# Side-chain replacements in a minibinder against dihydroneopterin aldolase

The target is dihydroneopterin aldolase from Metallibacterium: MSDLIYIDALELHCVIGVHAHERLIPRSVLCDVQLACDTRAAAASDRLEHTLDYDAIAQRLRALAASLQPALLETLAERMSDVLQSEFGACWLYLRLDKPGAVPGTRGVGIIIERGLRCPDRTA

The starting design is a 64-residue minibinder: GLPPEERYPNYTEREIIVAVIVEGYLEENGDRALKIIEKEYKEASGYDKKNVELIIRIMKEILQ

This is the structural model for those sequences.
Amino acid sequence: MSDLIYIDALELHCVIGVHAHERLIPRSVLCDVQLACDTRAAAASDRLEHTLDYDAIAQRLRALAASLQPALLETLAERMSDVLQSEFGACWLYLRLDKPGAVPGTRGVGIIIERGLRCPDRTA
Amino acid sequence: GLPPEERYPNYTEREIIVAVIVEGYLEENGDRALKIIEKEYKEASGYDKKNVELIIRIMKEILQ
């Protein structure tokens, strides 16, 4: 399946980092999400329940980021991927987390993860 | 105790969030808390420096 639902530049506010000051103040983290989804079923029915609900996903990811207080972006990303798979049924996901301006002279630094099944062999 | 918005009636919502976290940090680290954060201020740059300045201001206001 090649169709994707996406959320671009979702602003998360989370306590993240290992330094003492980083643990004391939430910072902005930008999140890009891409989720595999067969959009033809939703297009045929014109019904929200036949597609991934990006409004609900955005709210849930914001809530997770606000409460988790992780040291590492890797921890946040893994927990977000678990939520997307278990609570929203995402079979495949791409997730990019960006800390804007965290390193002087950069626009930002961050991580990209990919999780799930891409194109399983259904003929076996 | 009192809700955080009543303890800090003149703070913005963001400042209240920071203040609650700082209260816990002060409780855990005592007199060392401000020294640790001021040391990190000297090493901070760009985006982080503004955040550390906010933390220091709030911490000093709480300690008064």

The site centres on target residues His19 to Ser28, where Ala20, His21, Leu24, Ile25 and Pro26 offer packing surfaces beside the charged Glu22 and Arg27. The binder's first helix lies against target Leu24 to Pro26, its second meets target His19 to His21 and Leu24, and its third spans target His21 to Ser28. All structures and binding outcomes here are computed predictions, not measurements.

1. Predicted binding with Arg14Lys/Asp48Asn/Val52Trp/Leu54Met worsens sharply relative to the start, and no reliable pose emerges. Binder Arg14 and Leu54 only graze the target, whereas Val52 rests against target His21, where tryptophan may be too bulky. Neutralizing binder Asp48 should ease repulsion from target Glu22, but any such benefit is lost in this combination.

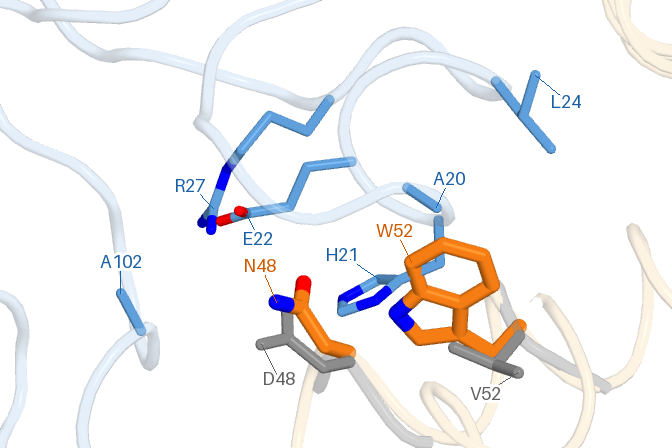
Val52Trp and Asp48Asn laid onto the earlier pose near target His21, Glu22 and Arg27, with old side chains gray, new ones orange and target residues blue. Each close-up shows one of several predicted models, with close polar atoms joined by dashes; only those that persist from model to model count as bonds in the text.

2. With Ile17Leu/Glu40Leu/Tyr47Glu/Ile55Trp, the binder is expected to bind far less readily, and it has no convincing placement. In the start, binder Glu40 hydrogen-bonds to the backbone of target Ala20 and His21 and to the His21 side chain, which leucine cannot do. Tryptophan may also crowd the space that binder Ile55 fills against target His21, Leu24 and Ile25.

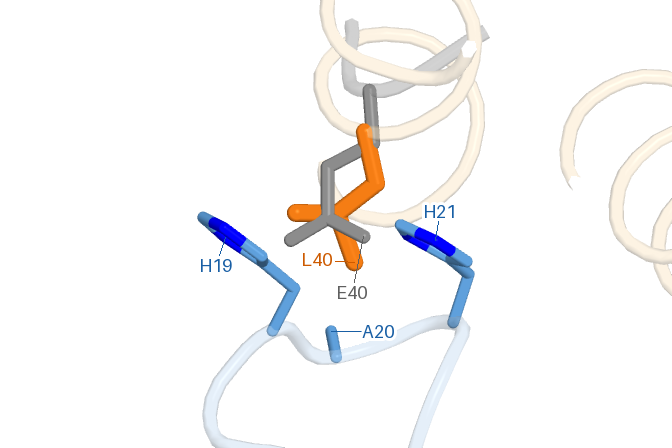
Glu40Leu on the earlier pose, beside target His19, Ala20 and His21.

3. For Ile37Lys/Glu40Phe/Asp48Gly/Ile55Asn, predicted affinity is far down, with no dependable pose. Binder Ile37 and Ile55 both cover target His21 and Leu24, so polar replacements probably spoil a nonpolar seam. Phenylalanine also gives up the hydrogen bonds of binder Glu40.

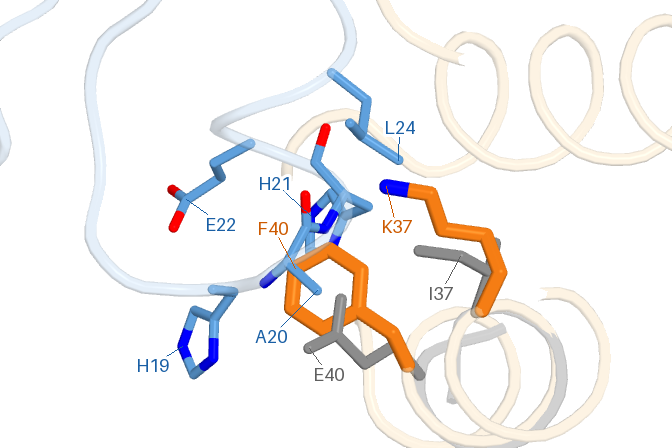
Glu40Phe and Ile37Lys on the earlier pose, near target Ala20, His21 and Leu24.

4. Tyr47Glu/Val52Ile seems to enhance modelled affinity, and this mutant becomes the best design so far. Binder Tyr47 lies against target Arg27 and bonds to the Ser28 backbone, while the new glutamate only brushes target Pro100. Binder Ile52 keeps valine's contact with target His21. These contacts do not readily explain the gain.

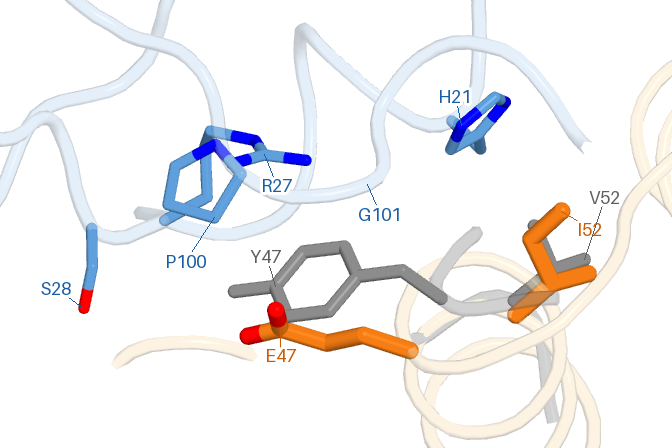
Tyr47Glu and Val52Ile with target His21, Arg27, Ser28 and Pro100.

5. Predicted binding with Arg14Trp/Ile37His/Ile52Val improves, and all three replacements are carried forward. Where binder Arg14 meets target Ile25, tryptophan covers both Ile25 and Pro26, nonpolar partners suited to its broad ring. Binder His37 trades contact with target Leu24 for a hydrogen bond to the His21 backbone, and binder Val52 still touches that histidine. Elsewhere, binder Ser45 and Asn51 gain bonds to the backbone of target Gly101 and Pro26, respectively, although binder Asp48 again sits near target Glu22.

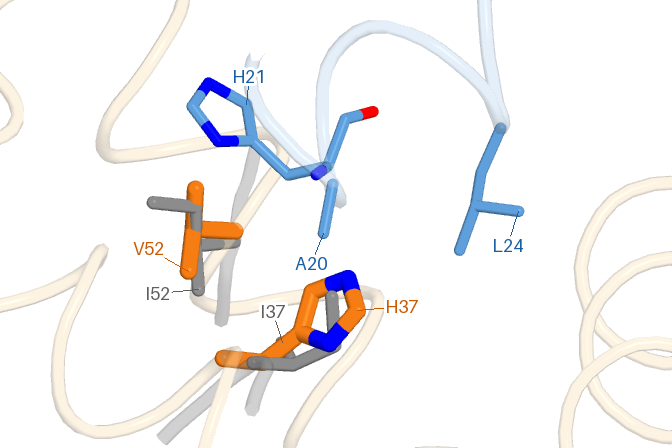
Ile37His and Ile52Val with target Ala20, His21 and Leu24.

6. Carrying Trp14Leu/Tyr25Leu/Ile36Val/Glu40Asn, the binder is predicted to bind much less readily and finds no clear pose. The leucines remove aromatic rings from target Leu24, Ile25 and Pro26, while binder Ile36 has little contact to lose. Asparagine is shorter than binder Glu40 and uncharged, so it may fail to hold the backbone of target Ala20 and His21.

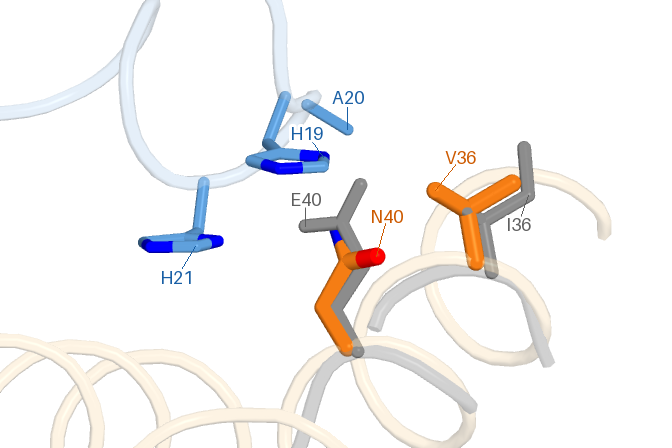
Glu40Asn and Ile36Val on the earlier pose, near target His19, Ala20 and His21.

7. For Trp14Met/Asp48Phe/Val52Glu, computed affinity is steeply down, and the placement is uncertain. In the best design so far, binder Asp48 forms a salt bridge with target Arg27 despite the nearby Glu22, and phenylalanine cannot replace that pairing. The other replacements remove the ring over target Pro26 and put a charge where valine meets target His21.

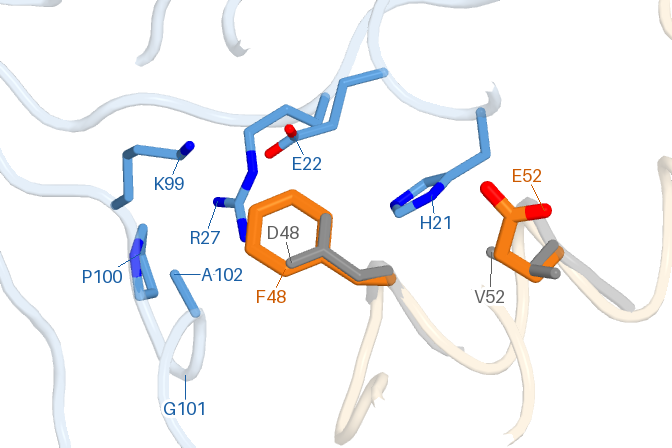
Asp48Phe and Val52Glu on the earlier pose, near target His21, Glu22 and Arg27.

8. Glu40Pro/Glu47Asp/Asn51Thr/Val52Phe seems to diminish predicted affinity, and the binder adopts a different pose. In the best design so far, binder Glu47 has settled against target Arg27 and Ser28, bonding to the serine's backbone and side chain; the shorter aspartate makes no lasting contact. Binder Pro40 and Thr51 keep some packing but lack their predecessors' hydrogen bonds, which probably contributes to the loss. Binder Phe52 meets target Leu24 and Ile25 instead of His21.

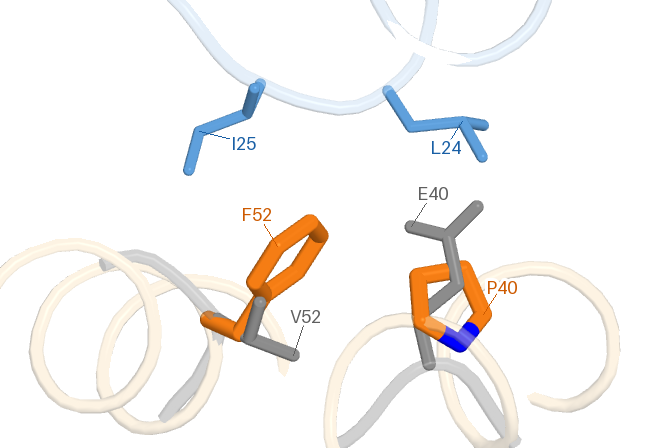
Glu40Pro and Val52Phe near target Leu24 and Ile25, with the old binder laid onto the new pose.

9. Modelled binding with Ser45Lys/Glu47Arg/Asp48Glu worsens greatly, leaving no trustworthy pose. Ser45, in a binder loop, bonds to the backbone of target Gly101 and nestles against Pro104, a fit that lysine is unlikely to copy. Arginine at binder position 47 may be repelled by target Arg27, and lengthening binder Asp48 could misalign its salt bridge.

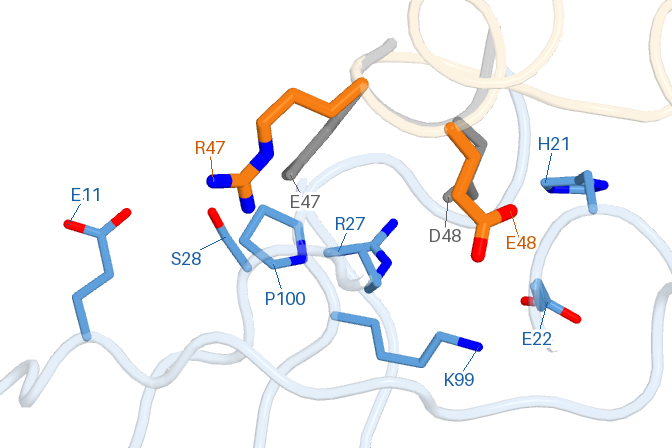
Glu47Arg and Asp48Glu on the earlier pose, near target Glu22, Arg27 and Ser28.

10. With His37Tyr/Glu40Leu/Asp48Tyr/Val52Asn, the binder is expected to bind far less readily and cannot be placed reliably. It loses the side chains that bond to target Ala20 and His21 and the acid that pairs with target Arg27, while a nonpolar partner of target His21 turns polar. Any of these could contribute.

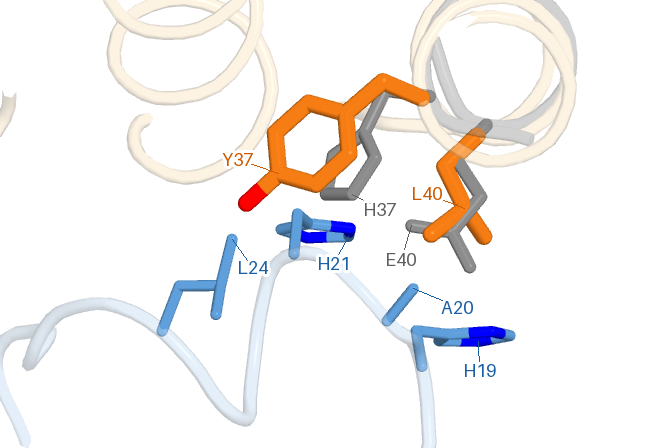
Glu40Leu and His37Tyr on the earlier pose, near target His19, Ala20, His21 and Leu24.

11. For Trp14Leu/Ile21Ala/Glu47Phe/Asn51Val, predicted affinity is sharply down. Binder Ala21 still reaches target Leu24, but binder Leu14 and Phe47 lose steady contact. Binder Val51 only skims target Ile25 and cannot make asparagine's bond to the target backbone. Binder His37 and Ser45 lose their hydrogen bonds too, suggesting that the whole interface loosens.

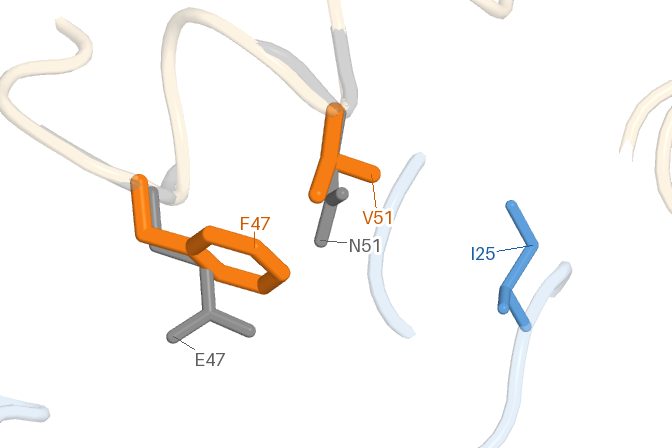
Glu47Phe and Asn51Val with target Ile25, the old binder laid onto the new pose.

12. Tyr25Trp/Glu43Met/Ser45Ala seems to diminish computed affinity severely, and no clear pose remains. Alanine lacks the hydroxyl through which binder Ser45 holds target Gly101, and tryptophan may be too large where binder Tyr25 meets target Leu24. Binder Glu43 only grazes target Pro104, making it a less obvious cause.

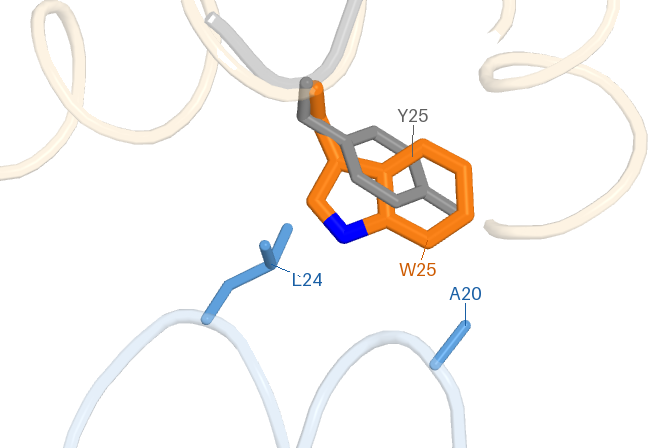
Tyr25Trp on the earlier pose, beside target Ala20 and Leu24.

13. Predicted binding with Trp14Glu/Val18Ile/His37Leu/Asn51Ile worsens greatly. Binder Glu14 leaves target Ile25 and Pro26, plausibly because a charge suits that patch poorly. Binder Ile18 keeps its contact with target Ile25, which binder Ile51 hardly reaches. Binder Leu37 touches target His21 without a hydrogen bond, and binder Ser45 and Glu47 also lose their bonds to the target backbone.

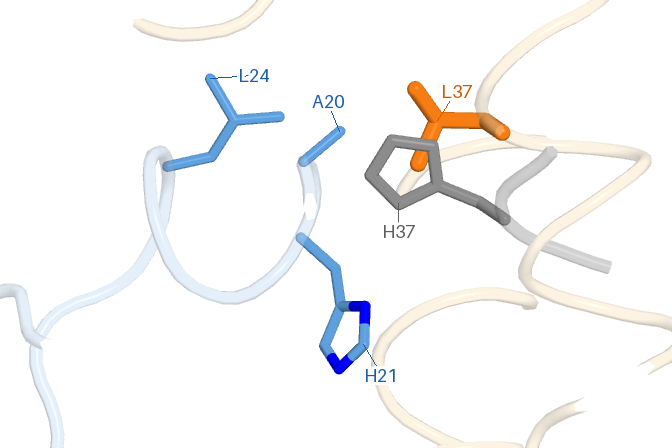
His37Leu with target Ala20, His21 and Leu24.

14. Given Ile21Lys/Tyr25Phe/His37Ile/Val52Ile, the binder is predicted to bind more readily and becomes the best design so far. Binder Lys21 still lies against target Leu24, as its long carbon chain allows, and adds a hydrogen bond to target Gln69. Binder Phe25 covers target Ala20 as well as Leu24. Binder Ile37 and Ile52 maintain packing against target His21, though position 37 loses its hydrogen bond, and binder Asp48 no longer sits close to target Glu22. No single replacement can be credited.

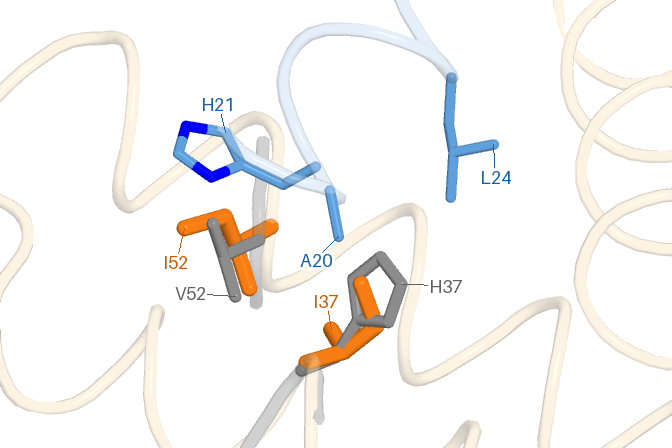
His37Ile and Val52Ile with target Ala20, His21 and Leu24.

15. For Glu47Ile/Ile55Met, modelled affinity is far down. Binder Met55 touches the same target residues as isoleucine, but binder Ile47 loses glutamate's hold on target Arg27 and Ser28. The disturbance appears to spread to the first helix, where binder Trp14, Val18 and Lys21 lose interactions with target Pro26, Ile25 and Gln69, respectively.

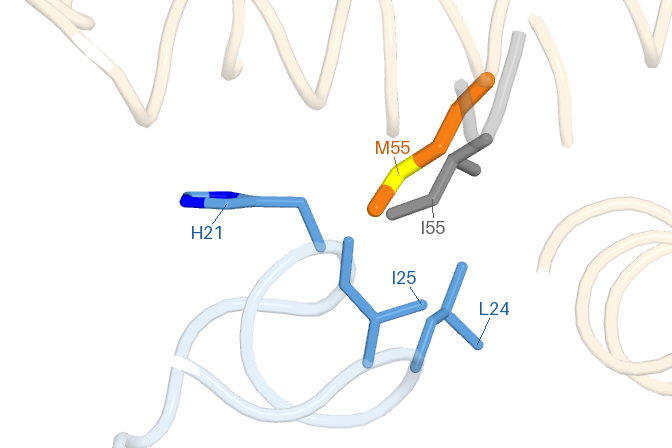
Ile55Met with target His21, Leu24 and Ile25.

16. Val22Trp/Glu40Leu/Ile55Asn seems to diminish predicted affinity greatly, with no credible pose. Leucine removes the hydrogen-bonding group of binder Glu40, while asparagine replaces a nonpolar partner of target Leu24 and Ile25, so both probably mismatch their surroundings. Binder Val22 scarcely reaches target Leu24, and the effect of enlarging it cannot be separated.

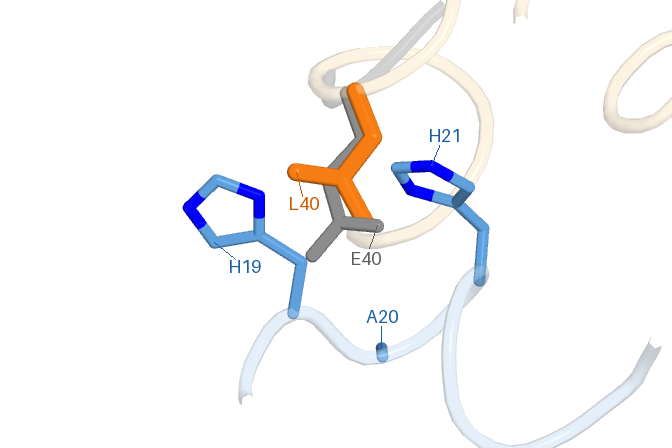
Glu40Leu on the earlier pose, facing target His19, Ala20 and His21.

17. Computed binding with Lys21Glu/Glu47Trp worsens sharply. Binder Glu21 stays against target Leu24 but lacks lysine's bond to target Gln69. Binder Trp47 leaves target Arg27 and Ser28 for Gly101, and that packing apparently fails to repay the lost polar contacts.

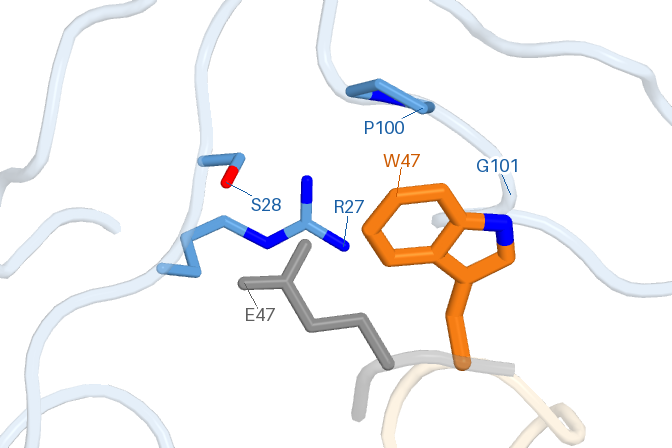
Glu47Trp with target Arg27, Ser28, Pro100 and Gly101.

The best design overall is mutant 14, which differs from the start by Arg14Trp/Ile21Lys/Tyr25Phe/Tyr47Glu/Val52Ile. It has a confidently modelled interface and is predicted to bind far better than the start.

Its sequence is: GLPPEERYPNYTEWEIIVAVKVEGFLEENGDRALKIIEKEYKEASGEDKKNIELIIRIMKEILQ

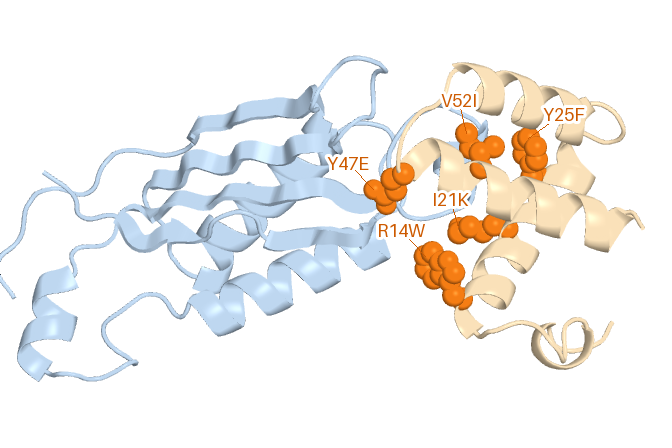
The final complex, with the target pale blue, the binder pale orange and side chains that differ from the start as orange spheres.

Because the replacements come in groups, preferences at single positions are inferences. The predictions favor a nonpolar cover over target Ala20, His21, Leu24, Ile25 and Pro26, built from aromatic binder Trp14 and Phe25 and branched Val18, Ile37, Ile52 and Ile55. Histidine at binder position 37 and valine at 52 also appear in an improved design.

Around that cover, they favor well-placed polar side chains: binder Glu40 for target Ala20 and His21, binder Ser45 for target Gly101, binder Glu47 for target Ser28, binder Asp48 for target Arg27, and binder Lys21 for target Gln69, with binder Asn51 retained beside target Ile25. They disfavor combinations that replace binder Glu40, Ser45, Asp48, Asn51 or Ile55, shrink Trp14, put bulky or polar residues at position 52, or exchange Glu47 for a shorter, nonpolar or positive side chain.